The target was nucleoside 2-deoxyribosyltransferase, with the sequence: MRYYIAYKFLDSDKEILKKRLGIISDMIEETGNTAFIFYRDTQNRGAISTPTDQIIRQAFIEVKKSDIIVAFIESGEKSEGMLLEVGYAKALGKKLVLLIRKWIDLRFLRALADEIIEFDTIEDMEIKKQLQFVITHQLIKY

The starting binder was a nanobody, numbered sequentially along its chain: QVQLVESGGGLVQAEGSLRLSCLVSGDTSNYYSLGWYRQAPGKQREFVARIDDKGDTSYADSVRGRFTISKDNSKKTLYLQMGSLQPEDTAVYYCRLNDGFHYWGQGTQVTVSS

Modelled complex:
Amino acid sequence: MRYYIAYKFLDSDKEILKKRLGIISDMIEETGNTAFIFYRDTQNRGAISTPTDQIIRQAFIEVKKSDIIVAFIESGEKSEGMLLEVGYAKALGKKLVLLIRKWIDLRFLRALADEIIEFDTIEDMEIKKQLQFVITHQLIKY
Amino acid sequence: QVQLVESGGGLVQAEGSLRLSCLVSGDTSNYYSLGWYRQAPGKQREFVARIDDKGDTSYADSVRGRFTISKDNSKKTLYLQMGSLQPEDTAVYYCRLNDGFHYWGQGTQVTVSS
């Protein structure tokens, strides 16, 4: 299955974000699935600048091609792009996995999630096990 | 700028062995993992093996026990030792560096004859 990774890009520490997206991508790919990360897969690590109006339209195309949406949430700051992507995905009947830091209370996203994985740090071996279990046992059955 | 160059591919008989190498050059001060993927004609590219920056390895179920990934940091080289090769292992094998995003080599052909 194809997994679209939704994340907060604006005002993020790019090196920290890059590391965490890389870890999530590896966890998904090890299960025989594919991971899509917009910045990585359409913008060539920032070497290709995509106009703002094209970013959201391209993101919707990629969401539609995907089977699962993973929303990766590290802070309580809202991301306009991520909320639009999740809303669109849920309207299309896509499954939502919420990968969210424990102290964050985003009530509507939590209510929309098909699976919720809470973490203190994403490098945690326990979080890797939970994500891969959800992928191989919970989402494949659907 | 990162460059990945695979070598060591070729034609091998079933049950044979082959060792792939991937030379990693350029601006590679940090990465999370190095890996091997493969793509057979008409199929999607698939995961084969990964080794992370701590030395931990992971393998696709189809190659577990037959393939061994390793790295030599002093030579900036990633290896894939392939044993007990079968015709279904025939594919173009790609080296990948994951520093949060992907860098890909151009691939090396492995052909396993029956």

All structures and binding outcomes described here were computational predictions, and none was measured.

The first candidate combined Y to F at position 32, in CDR1, with G to M at position 100, in CDR3. The predicted effect was negative. In the starting design, which served as the baseline, binder Y32 lay against target K19 and hydrogen-bonded to its backbone, while binder G100 only grazed target K18, L21, G22 and R40. Phenylalanine lacks tyrosine's hydroxyl, and methionine adds bulk where glycine has none. The candidate could not be placed confidently on the target, and either edit might have been responsible.

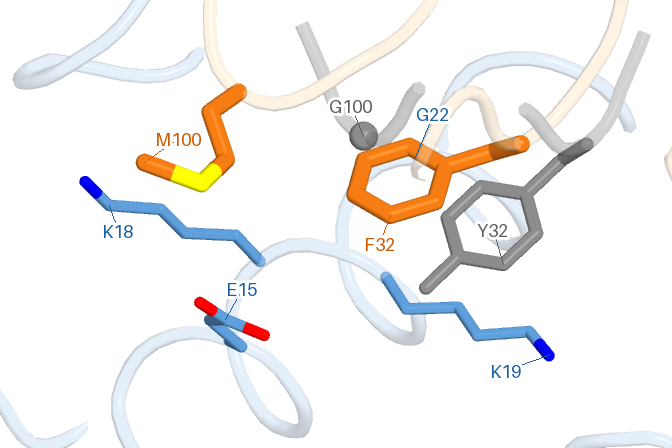
Y to F at position 32 and G to M at position 100, with old side chains in gray, new ones in orange, and target E15, K18, K19 and G22 in blue. Each close-up shows one of several predicted models, with close polar atoms joined by dashes; only those that persist from model to model count as bonds in the text.

An edit of R to K at position 50, in CDR2, left predicted binding about the same. Binder R50 had formed salt bridges with target D26 and E30, rested against D26, and sat near the like charge of target K128. Keeping the positive charge may explain why lysine was tolerated, although no reliable pose emerged to support this. The baseline kept its arginine.

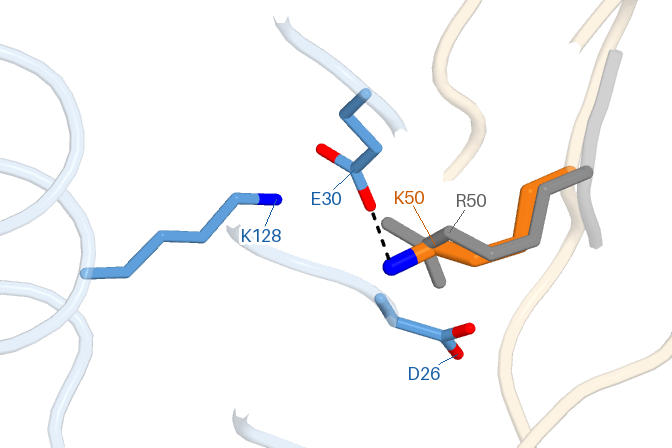
R to K at position 50, shown with target D26, E30 and K128.

At the same site, R to Y at position 50 gave a predicted loss. A neutral tyrosine could not reproduce the salt bridges to target D26 and E30. Its placement was also uncertain, but the contrast with lysine suggested that this acidic patch favored a positively charged partner.

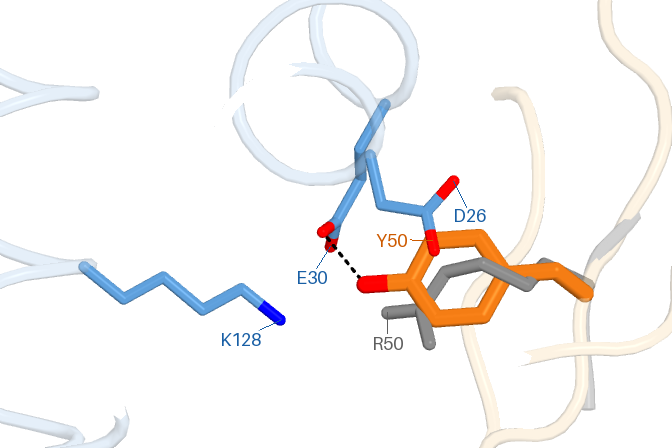
R to Y at position 50, shown with target D26, E30 and K128.

The next candidate carried G to M at position 100 alone, and its predicted effect was negative. Where glycine had lightly brushed the target, a methionine may have found too little room, though the model gave no dependable pose. This edit was therefore unfavorable by itself, and the earlier paired result could not be held against phenylalanine at binder position 32.

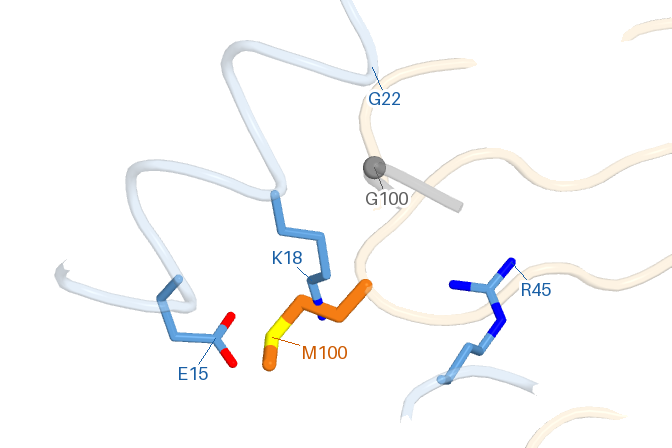
G to M at position 100, laid onto the earlier design's pose, with target E15, K18, G22 and R45.

Changing F to E at position 101, in CDR3, produced a predicted gain. Binder F101 had packed against target K18, Y39, R40 and R45, with a hydrogen bond from its backbone to R45. Glutamate kept the packing with Y39 and formed salt bridges with K18 and R45, so an acidic side chain appeared to suit these basic surroundings better than a hydrophobic ring did. Elsewhere, binder Y37 gained packing and binder R50 a salt bridge with target E29, and the backbone of binder G100 formed a hydrogen bond to target Y39. Binder D99 lost its salt bridge to target K18, and binder Y103 its packing against target R45. E101 entered the baseline.

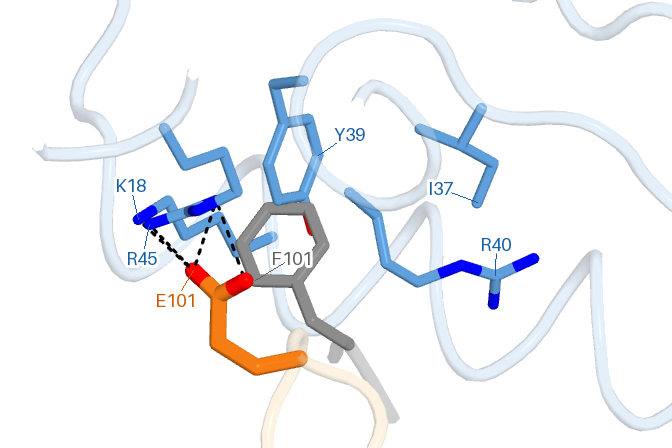
F to E at position 101, shown with target K18, I37, Y39, R40 and R45.

S to K at position 33, in CDR1, was then paired with N to L at position 98, in CDR3. The result was a large predicted loss. Binder S33 and N98 had both hydrogen-bonded to target D26, and N98 also to the backbone of target G22. A leucine side chain cannot make such bonds, and lysine, despite its complementary charge, may have been too long to replace serine. No trustworthy pose was obtained, and the cost could not be divided between the edits.

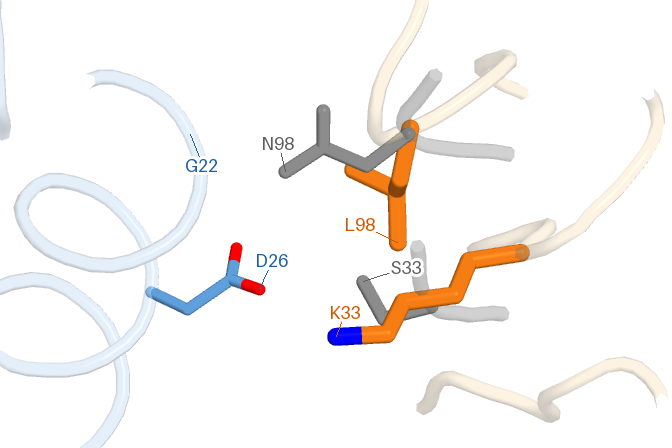
S to K at position 33 and N to L at position 98, shown with target G22 and D26.

For H to N at position 102, in CDR3, the predicted effect was positive. In the baseline, binder H102 hydrogen-bonded to target R40 and D41 and leaned against R40. The smaller asparagine retained only the packing with R40, so the contacts did not explain the gain. N102 was carried forward alongside E101.

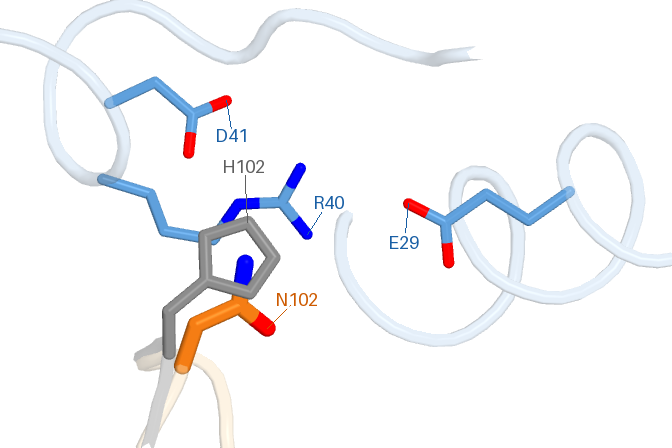
H to N at position 102, shown with target E29, R40 and D41.

The edit of Y to P at position 32 brought a predicted gain. By this stage binder Y32 only packed against target K19, and proline made no persistent contact in its place. Binder N98 gained packing against target G22 and a hydrogen bond to target S25, while packing was lost between binder Y37 and target E29 and between binder E101 and target Y39. The benefit may have been indirect, with removal of the large ring or restriction of the CDR1 backbone letting the loops settle differently. P32 joined the baseline.

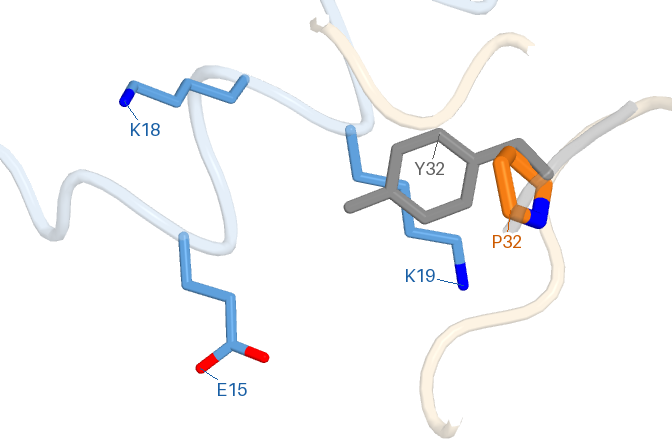
Y to P at position 32, shown with target E15, K18 and K19.

With D to I at position 56, in CDR2, the prediction was essentially unchanged. Both aspartate and isoleucine made only glancing contact with target M125. Indifference to so different a side chain suggested a position at the margin of the interface, and the edit was not kept.

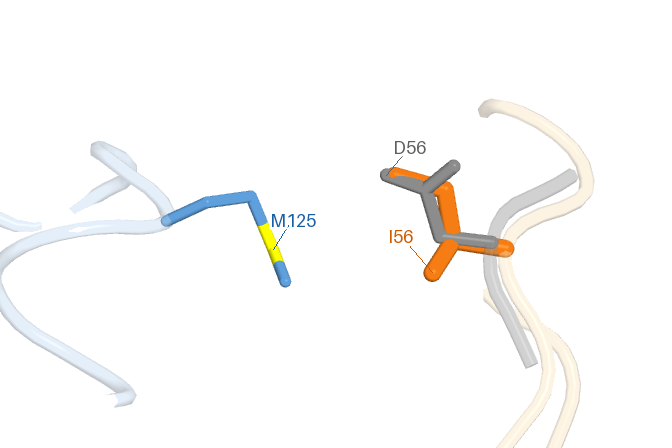
D to I at position 56, shown with target M125.

Substituting R to L at position 96, in CDR3, had no appreciable predicted effect. Binder R96 had formed salt bridges with target D26 and E29, whereas leucine held no stable contact, and the hydrogen bond from binder N98 to target S25 also disappeared. However, R96 had lain close to target R40, and relief of that like-charge repulsion may have offset the lost attractions. The baseline stayed as it was.

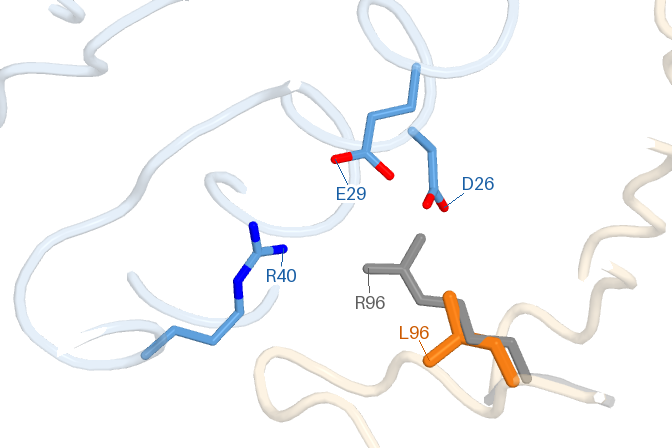
R to L at position 96, shown with target D26, E29 and R40.

A candidate with G to A at position 100 showed a large predicted loss. The backbone of binder G100 had hydrogen-bonded to target Y39, and with alanine the complex could no longer be modelled with confidence. Because only a methyl group had been added, the result suggested either a very close approach to the target or a backbone conformation that only glycine adopts easily.

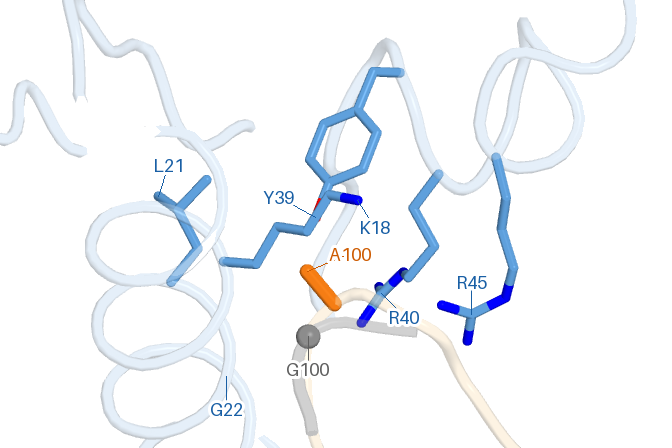
G to A at position 100, shown with target K18, L21, G22, Y39, R40 and R45.

The predicted effect of R to N at position 96 was negative. Like leucine, asparagine gave up the salt bridges to target D26 and E29 without forming a lasting contact, and binder N98 again lost its bond to target S25. Both replacements also removed the charge near target R40, so the contacts did not account for their different outcomes. Leucine may have better replaced the aliphatic portion of arginine within the binder. R96 was retained.

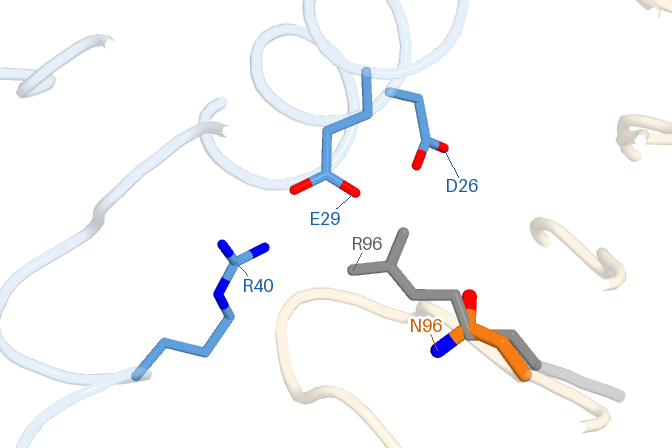
R to N at position 96, shown with target D26, E29 and R40.

When G to Q at position 100 was tried, the predicted effect was strongly negative. No credible pose remained in which to look for the backbone hydrogen bond to target Y39. Glutamine's polar amide did not make it an acceptable substitute, which suggested that the difficulty with methionine and alanine had been one of space or backbone shape more than hydrophobicity.

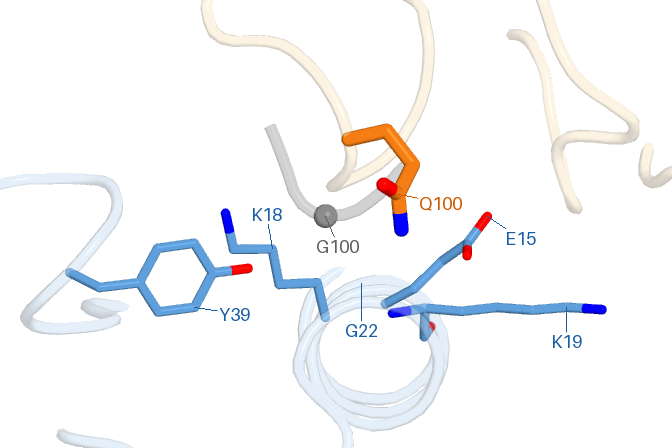
G to Q at position 100, laid onto the earlier design's pose, with target E15, K18, K19, G22 and Y39.

Another candidate joined P to V at position 32, in CDR1, with D to T at position 99, in CDR3, and together they yielded a predicted gain. Whereas proline had lacked a steady partner, binder V32 packed against target K19 and I23, whose aliphatic surfaces suit a compact hydrophobic residue. Binder D99 had only skimmed target K18 and K19, and T99 remained in slight contact with K19. Binder N30 gained a hydrogen bond to target K19 and binder E101 regained its packing with target Y39, although binder N98 lost its bond to target S25. The new packing offered a plausible explanation, but neither edit was tested alone. Both passed into the baseline.

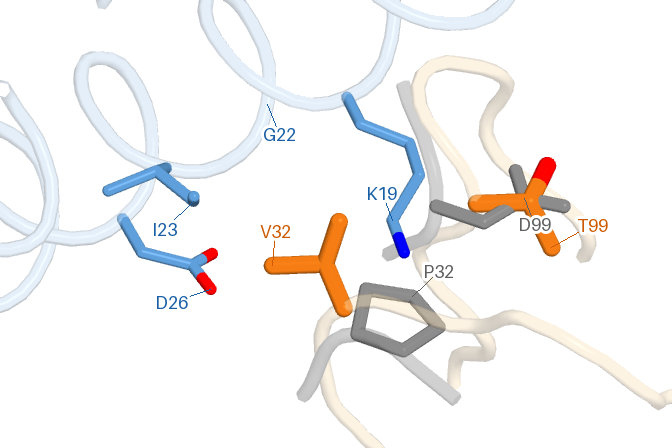
P to V at position 32 and D to T at position 99, shown with target K19, G22, I23 and D26.

Combining E to Y at position 101 with N to S at position 102 led to a predicted loss. Binder Y101 still lay against target Y39, but it replaced the salt bridge to target K18 with a hydrogen bond and packing. The shorter binder S102 scarcely reached target R40 and R45, whereas N102 had packed against R40. The missing charge pair, the reduced packing at R40, or both could have been responsible, and neither edit was adopted.

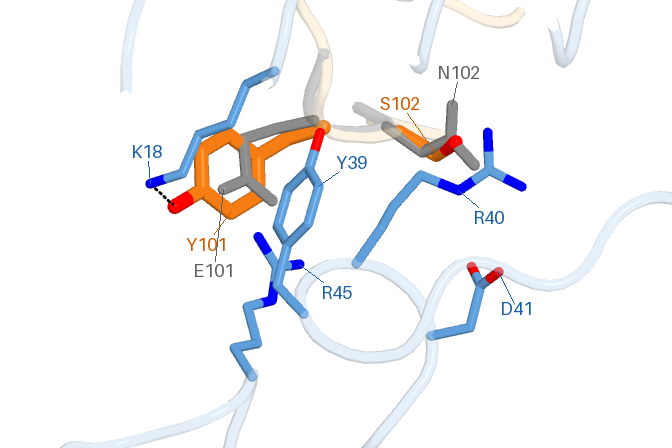
E to Y at position 101 and N to S at position 102, shown with target K18, Y39, R40, D41 and R45.

The edit of G to K at position 100 caused a large predicted loss. Glycine had supported the backbone hydrogen bond to target Y39, while the lysine variant had no well-defined placement. Repulsion from nearby target lysines may have contributed, but neutral replacements had also been unfavorable, so a need for glycine's size or flexibility remained the simpler inference.

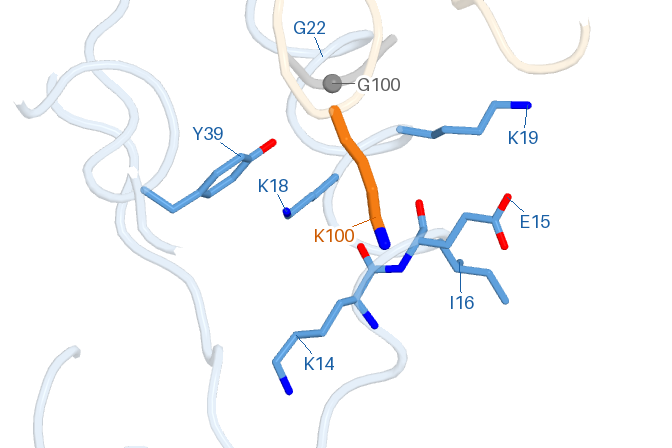
G to K at position 100, laid onto the earlier design's pose, with target K14, E15, I16, K18, K19, G22 and Y39.

The best design overall differed from the start by Y to V at position 32, D to T at position 99, F to E at position 101 and H to N at position 102. It represented a large predicted gain over the starting nanobody, and its interface was modelled with confidence. Its sequence was: QVQLVESGGGLVQAEGSLRLSCLVSGDTSNYVSLGWYRQAPGKQREFVARIDDKGDTSYADSVRGRFTISKDNSKKTLYLQMGSLQPEDTAVYYCRLNTGENYWGQGTQVTVSS

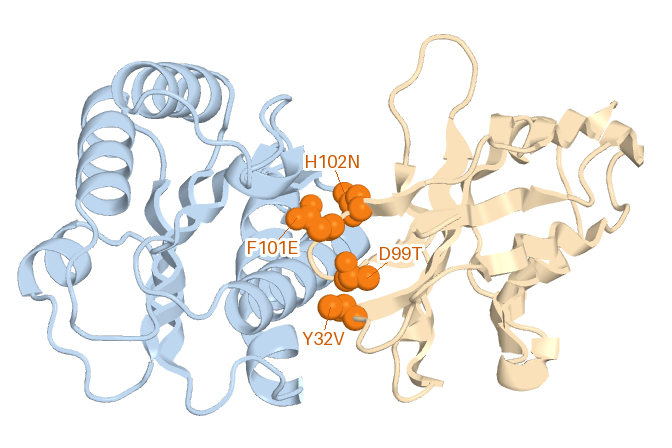
The whole final complex, with the target in pale blue, the binder in pale orange, and the side chains that differ from the start as orange spheres.

Taken together, the predictions favored a binder that matched the target's basic and acidic patches separately. Toward the basic patch, they favored glutamate at binder position 101, paired with target K18 and lying against target Y39, and asparagine over histidine at binder position 102, beside target R40. Toward the acidic patch of target D26, E29 and E30, they favored a positive charge at binder position 50, where lysine was tolerated and tyrosine was not, and keeping the small hydrogen-bonding pair of binder S33 and N98. Binder Y37, F47 and S58 also met this patch but were never varied.

The best-predicted design also set a compact hydrophobic valine at binder position 32 against target K19 and I23, accompanied by binder T99 and a hydrogen bond from binder N30 to target K19. Binder position 96 accepted arginine or leucine but fared worse with asparagine, and position 56 appeared to matter little. Above all, the predictions argued against adding a side chain at binder position 100, where small, hydrophobic, polar and charged replacements all fell short of glycine.